Q: The target is the S1 motif domain of polyribonucleotide nucleotidyltransferase from Magnetococcus marinus: GQVYEGKVVRITDFGAFVNILPNKDGLVHISQLANRRVQNVTDVVKEGDVVTVKVLDVDRQGRVKLTMK

The starting nanobody, numbered sequentially, is: DVQLVESGGGLVQPGGSLRLSCAASGRTISDYVVGWFRQAPGKEREFVVAIVLDYAFYDAVSLEGRFTISRDNAKNTVYLQINSLRPEDTAVYYCASVDIWKKTGSLRDVGQYYWGQGTLVTVSS

Computed backbone of the complex, before any changes:
Amino acid sequence: GQVYEGKVVRITDFGAFVNILPNKDGLVHISQLANRRVQNVTDVVKEGDVVTVKVLDVDRQGRVKLTMK
Amino acid sequence: DVQLVESGGGLVQPGGSLRLSCAASGRTISDYVVGWFRQAPGKEREFVVAIVLDYAFYDAVSLEGRFTISRDNAKNTVYLQINSLRPEDTAVYYCASVDIWKKTGSLRDVGQYYWGQGTLVTVSS
């Protein structure tokens, strides 16, 4: 549930990786980019954008799943 | 490292169906991009579909109607159900995988995947 301002550091077809803390990146899956169907990740974000994200889940390896909704 | 073994290919008539399997070992595949590419004679290996987390990403909308990707985590296996087979679907089908957190760029880019050996699908009249 924690909210961060993060910087988009990497774009893929399936989502955007967002740096939320020093040396900590999370993934915003394409389904989590907006409250509508998103066709391409780059329709919503681009590398370098600062976005507001909320933590959905942290796995056992410390990998963070994020949402922009 | 993950090892991938495809199975389920064969000779089928147009209009038929096949279910391809990609059994993984060494790693839990739910943490991976897992997908299928195919290579027809004389052509480059082309992207078909991948599953990332719970979502499928198809190369084209027309494939989505005939191809269905699924994952069985208990068996550590990804399936490709191919319906309404056509002669143009004839190809060697390759299972491909890469850690979700290491993938860059487009799912179509072949350079980061671990590959299976391929399974031949032949559609003939």

All structures and binding outcomes here are computed, not measured.

What does V52H/I100V/L107K do?

A: The binder's Val52 (CDR2), Ile100 and Leu107 (CDR3) all rest against target Phe14, and Leu107 also contacts target Asp13. The mutant is predicted to be strongly deleterious, with no reliable pose. Polar side chains may suit the surroundings of Phe14 poorly.

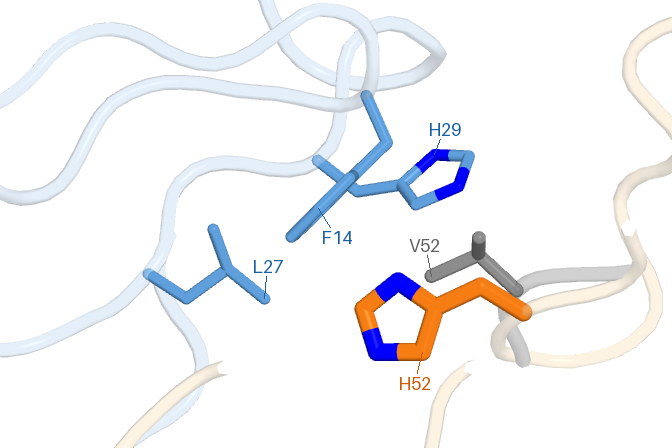
V52H is overlaid on the template's pose near target Phe14, Leu27 and His29, with the old side chain gray, the new orange and target residues blue. Throughout, dashed lines are the polar contacts of just the one model drawn; some don't hold up in repeat predictions, and the text doesn't count them.

Q: What about Y55D/F57M in CDR2?

A: Tyr55 lies against target His29 and Ser31, and Phe57 against target Phe14 and Ile30. The prediction is strongly deleterious, and the binder cannot be placed with confidence. Losing both rings probably removes needed packing.

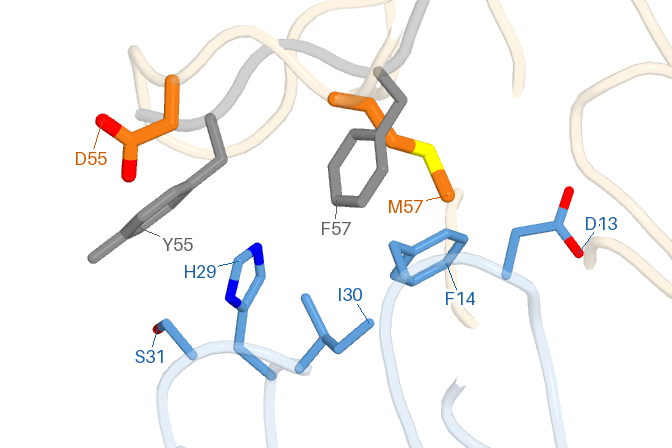
Y55D/F57M is overlaid on the template's pose near target Phe14, His29, Ile30 and Ser31.

Q: How does L53W/K103F/L107F fare?

A: Leu53 touches target His29. Lys103 and Leu107 contact target Phe14, while their backbones hydrogen-bond to target Arg10 and Asp13, respectively. This combination is predicted to be beneficial and becomes the template. Trp53 additionally reaches target Leu27 and Lys65, Phe103 adds target Thr12, and Phe107 keeps the leucine's contacts, though binder Thr104 leaves Arg10. Broad rings plausibly cover more surface, but the credit cannot be divided.

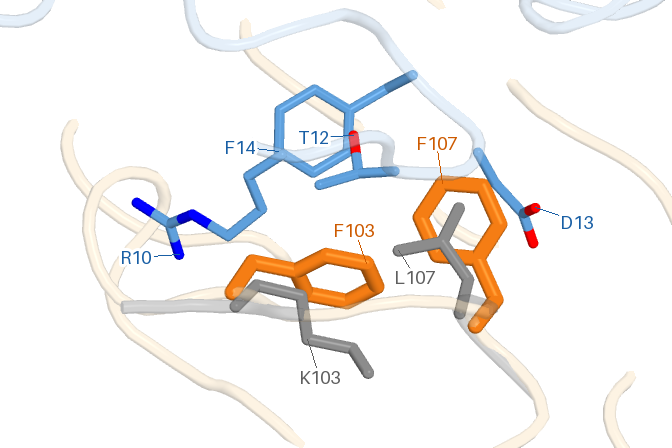
K103F and L107F are shown with target Arg10, Thr12, Asp13 and Phe14.

Q: And D31Q/Y55I/D99Y?

A: Asp31 in CDR1 forms a salt bridge with target Arg63, which Asp99 in CDR3 only grazes. Tyr55 contacts target His29 and Ser31, hydrogen-bonding to the serine. Together the substitutions are predicted to be strongly deleterious. Tyr99 packs against Arg63 and hydrogen-bonds to it, but Gln31 merely brushes target Asp59, and Ile55 keeps only His29. The lost salt bridge and Ser31 contact may outweigh the gain.

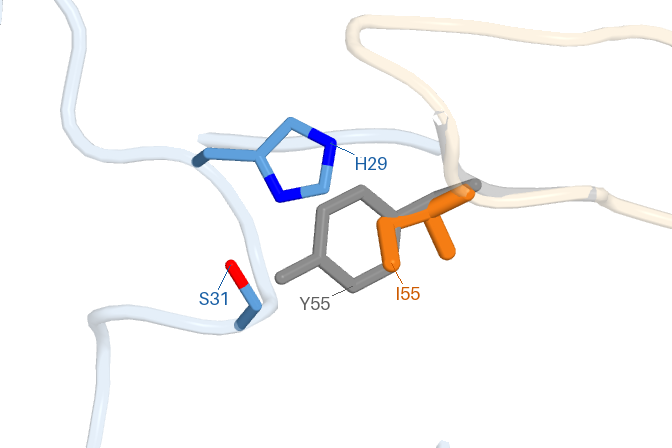
Y55I is shown with target His29 and Ser31.

Q: What happens with V52S/W101D?

A: Val52 touches target Phe14. Trp101 in CDR3 nestles among target Phe17, Gly26, Leu27, Arg63 and Val64, its backbone bonded to target Arg10. A strongly deleterious effect is predicted, and no dependable pose emerges. Small polar residues are probably poor replacements on these largely nonpolar patches.

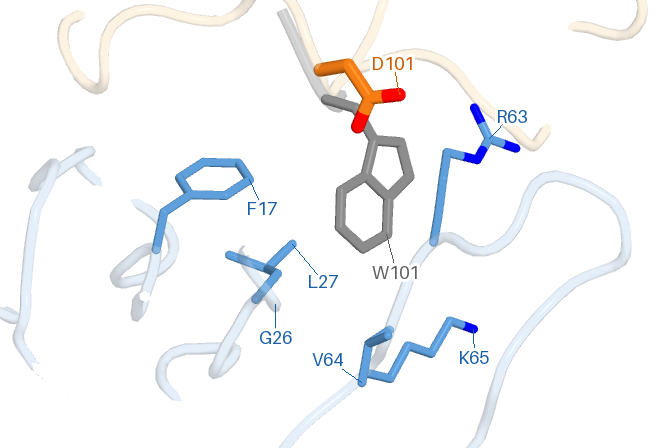
W101D is overlaid on the template's pose near target Phe17, Leu27, Arg63 and Val64.

Q: What does Y55L/I100Y do?

A: Tyr55 contacts target His29 and Ser31, and Ile100 meets target Phe14. The pair is predicted to be strongly deleterious, leaving the pose uncertain. Leucine lacks the hydroxyl and flat face of Tyr55, and tyrosine may be too bulky at 100.

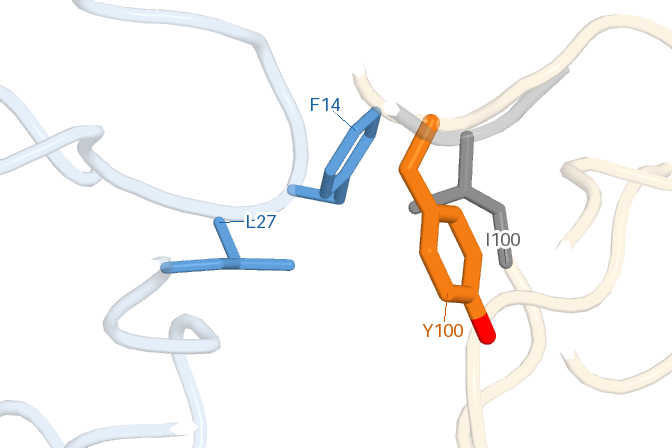
I100Y is shown with target Phe14 and Leu27.

Q: How about D99E/W101N?

A: Asp99 skims target Arg63, while Trp101 covers the patch around target Phe17 and Leu27. This mutant is predicted to be strongly deleterious. Glu99 has no stable contact, and Asn101 just grazes target Arg10. Binder Ser30 and Trp53 gain target Arg63, and binder Asp54 pairs with target Lys65, but Val33, Trp53 and Tyr55 lose target Phe14, His29 and Ser31, respectively. This suggests that Trp101 holds the wider interface in place.

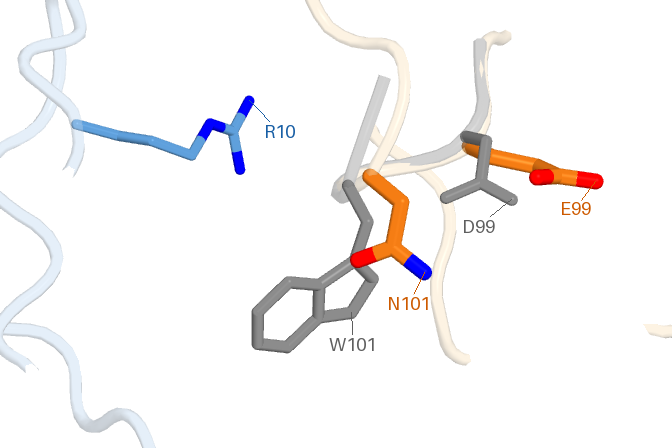
D99E/W101N is shown near target Arg10, with the template overlaid on the new pose.

Q: And W53I/F57Y/F107D?

A: Trp53 spans target Leu27, His29 and Lys65, Phe57 meets target Phe14 and Ile30, and Phe107 lies against target Asp13 and Phe14. The predicted effect is strongly deleterious, without a trustworthy pose. Asp107 might repel Asp13, and isoleucine offers less surface than tryptophan. F57Y cannot be judged separately.

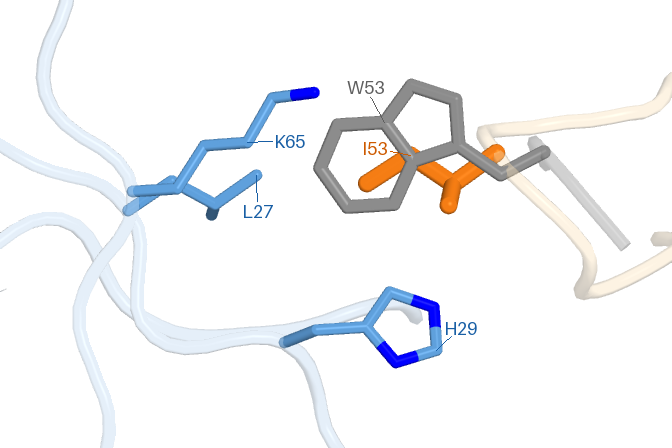
W53I is shown with target Leu27, His29 and Lys65.

Q: What comes of I100L/W101D?

A: Ile100 touches target Phe14, and Trp101 occupies the target's Phe17 patch. The change is predicted to be deleterious, and the pose shifts. Asp101 scarcely reaches target Arg10. Leu100 takes over that backbone bond and contacts Phe14 and Phe17, while Trp53 moves onto target Phe17, Arg63 and Val64. Val33, Trp53 and Tyr55 again lose Phe14, His29 and Ser31. The neighbors seem to fill the vacancy only partly.

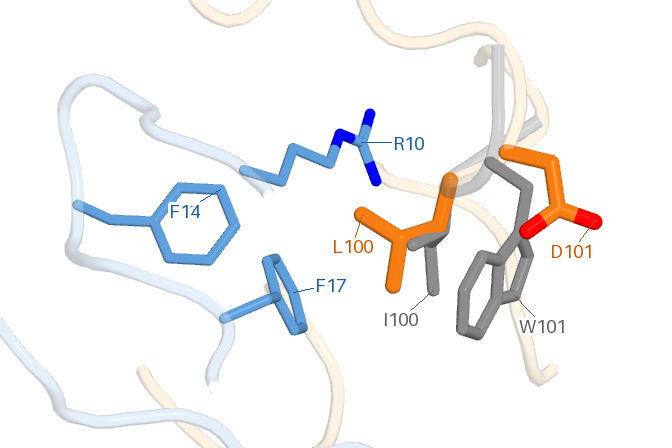
I100L/W101D is shown near target Arg10, Phe14 and Phe17, with the template overlaid on the new pose.

Q: And I100V/W101A at the same positions?

A: Ile100 again starts against target Phe14, and Trp101 on the Phe17 patch. The outcome is predicted to be strongly deleterious. In a shifted pose, Val100's backbone bonds to target Arg10, which Ala101 hardly contacts. Trp53 moves to target Arg63 and Val64, and the same Phe14, His29 and Ser31 contacts vanish. Alanine is uncharged, so the shared problem at 101 is probably the missing ring.

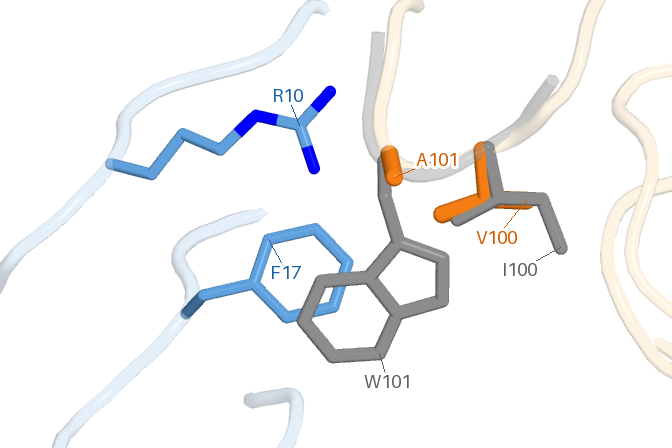
I100V/W101A is shown near target Arg10 and Phe17, with the template overlaid on the new pose.

Q: What about Y32D/I100V?

A: Tyr32 in CDR1 has no lasting target contact, and Ile100 rests on target Phe14. The pair is predicted to be beneficial and is carried forward as the template. Val100 keeps Phe14, Asp32 makes no stable contact, and Trp101 gains target Lys65. These small differences do not clearly explain the gain, but they suggest that valine was not the main problem in the earlier I100V mutants.

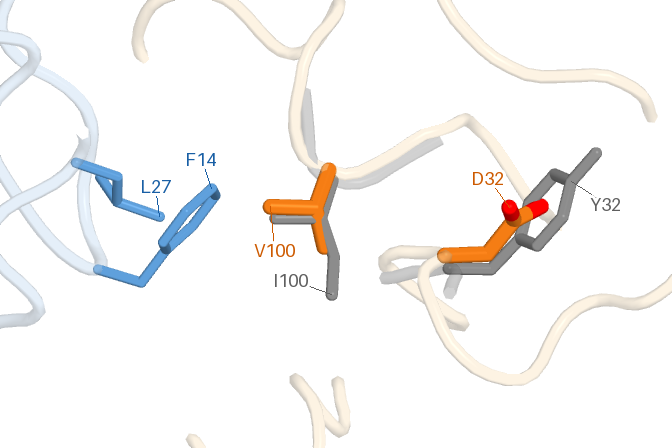
Y32D/I100V is shown with target Phe14 and Leu27.

Q: What does F103K/F107L do?

A: Phe103 contacts target Thr12 and Phe14, and Phe107 contacts target Asp13 and Phe14. Restoring the starting residues is predicted to be strongly deleterious. Both backbone hydrogen bonds survive and Leu107 keeps the same partners, but Lys103 loses Thr12. Since Trp53 is still present, at least one phenylalanine appears to matter in its own right, perhaps by covering Phe14 more fully.

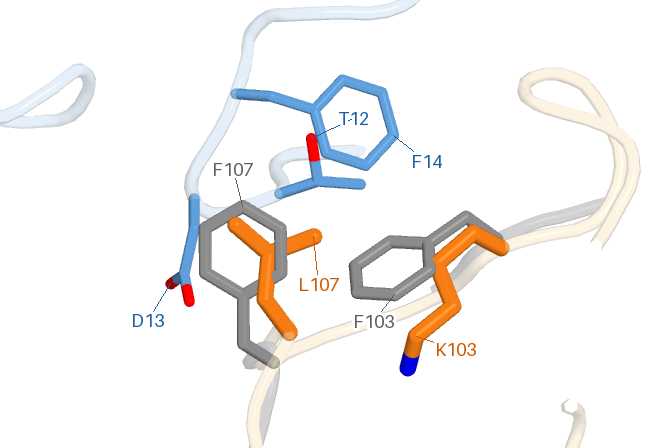
F103K/F107L is shown with target Thr12, Asp13 and Phe14.

Q: How does V98G/G111A fare?

A: Neither Val98 nor Gly111, both in CDR3, has a stable target contact. The mutant is predicted to be beneficial, so it becomes the template. The new residues make no stable contact either, and binder Asp99 loses a salt bridge to target Arg63 that it had in the previous template. The contacts do not explain this result, though loop shape could be involved.

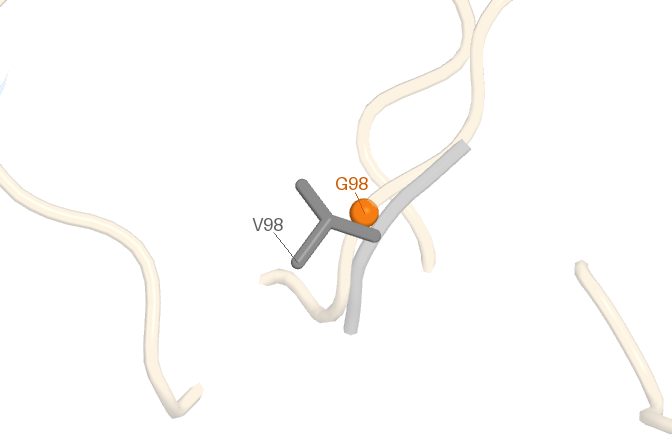
V98G is shown, with no target residue close enough to draw.

Q: And D31E/Y55N/S106P?

A: Asp31 pairs with target Arg63 while sitting near the like-charged target Asp59. Tyr55 contacts target His29 and Ser31, and Ser106 in CDR3 hydrogen-bonds to target Asp13. The prediction is strongly deleterious. Glu31 loses its contacts, Asn55 keeps only His29, and Pro106 just brushes Asp13. Binder Gly105 also loses its backbone bonds to target Ile11 and Asp13, and Phe103 leaves target Thr12. Proline, which cannot donate a hydrogen bond, may distort this stretch.

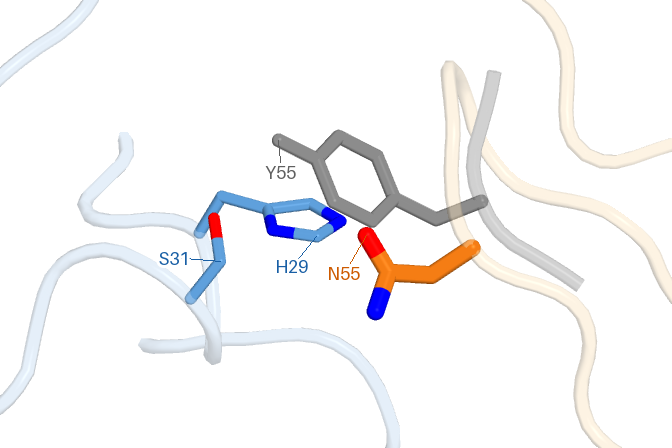
Y55N is shown with target His29 and Ser31.

Q: What happens with K102Y/F103L?

A: Lys102 in CDR3 lightly touches target Arg10. Phe103 bonds to Arg10 through its backbone and contacts target Thr12 and Phe14. These substitutions are predicted to be strongly deleterious, and no convincing pose is found. Leucine may not replace the ring at 103, although Tyr102 could also be responsible.

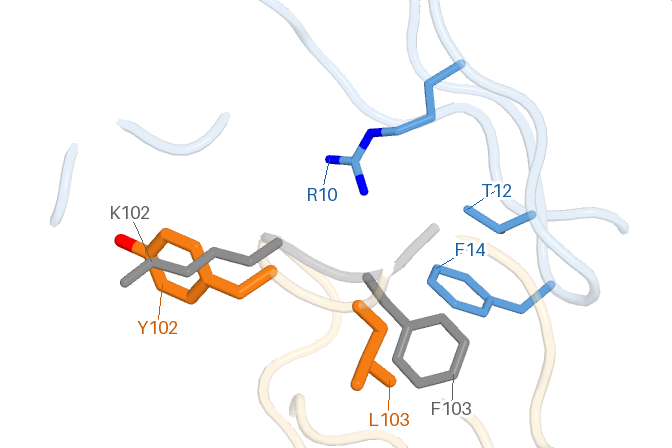
K102Y/F103L is shown with target Arg10, Thr12 and Phe14.

Q: What about W53L/R108H?

A: Trp53 contacts target Leu27, His29 and Lys65, and Arg108 in CDR3 grazes target Asp13. A strongly deleterious result is predicted. Leu53 reaches only His29, and His108 has no stable contact. Val52 gains a backbone bond to His29, but Asp31, Phe103 and Thr104 lose target Arg63, Thr12 and Arg10, respectively. Reduced coverage at 53 is a plausible cause, as is losing a positive charge near Asp13.

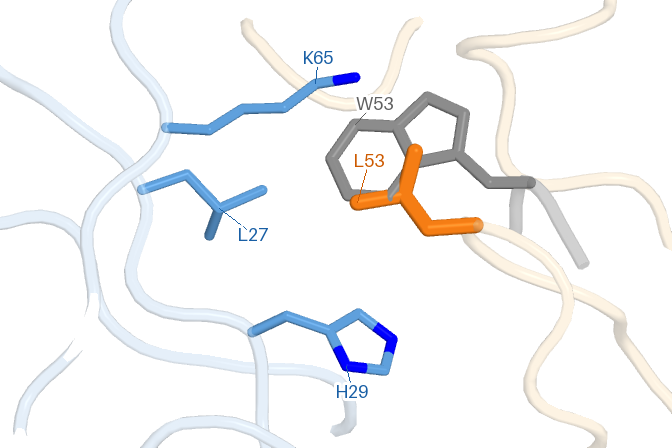
W53L is shown with target Leu27, His29 and Lys65.

Q: Which design is best overall?

A: It carries Y32D/L53W/V98G/I100V/K103F/L107F/G111A and is predicted to bind far better than the start, with a confidently modelled interface: DVQLVESGGGLVQPGGSLRLSCAASGRTISDDVVGWFRQAPGKEREFVVAIVWDYAFYDAVSLEGRFTISRDNAKNTVYLQINSLRPEDTAVYYCASGDVWKFTGSFRDVAQYYWGQGTLVTVSS

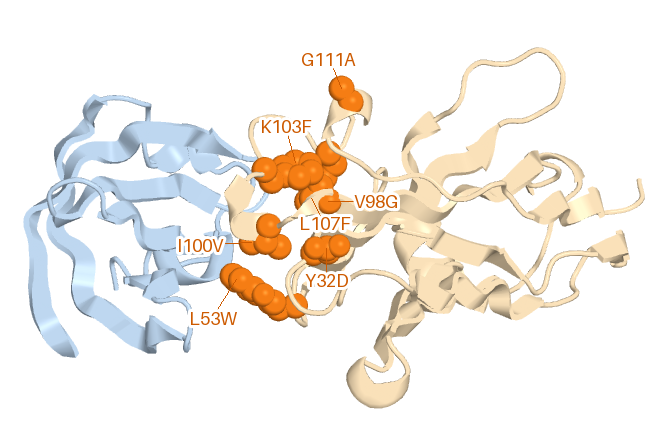
The whole final complex shows the target in pale blue, the binder in pale orange and the changed side chains as orange spheres.

Q: What does this target want from a binder?

A: The predictions favor a nonpolar cluster around target Phe14: valines at binder positions 33, 52 and 100, and phenylalanines at 57, 103 and 107. They favor Trp101 on the patch formed by target Phe17, Leu27, Arg63, Val64 and Lys65, Trp53 across target Leu27, His29 and Lys65, and Tyr55 against target His29 and Ser31.

The favored polar contacts are backbone hydrogen bonds from binder positions 101, 103, 105 and 107 to the target's Arg10 to Asp13 stretch, Ser106 bonded to Asp13, and binder Asp31 paired with target Arg63.

The predictions argue against shrinking the aromatic residues, especially Trp101, adding polar or charged side chains around Phe14, and placing proline at 106. Because every mutant combines substitutions, each single-position preference remains an inference.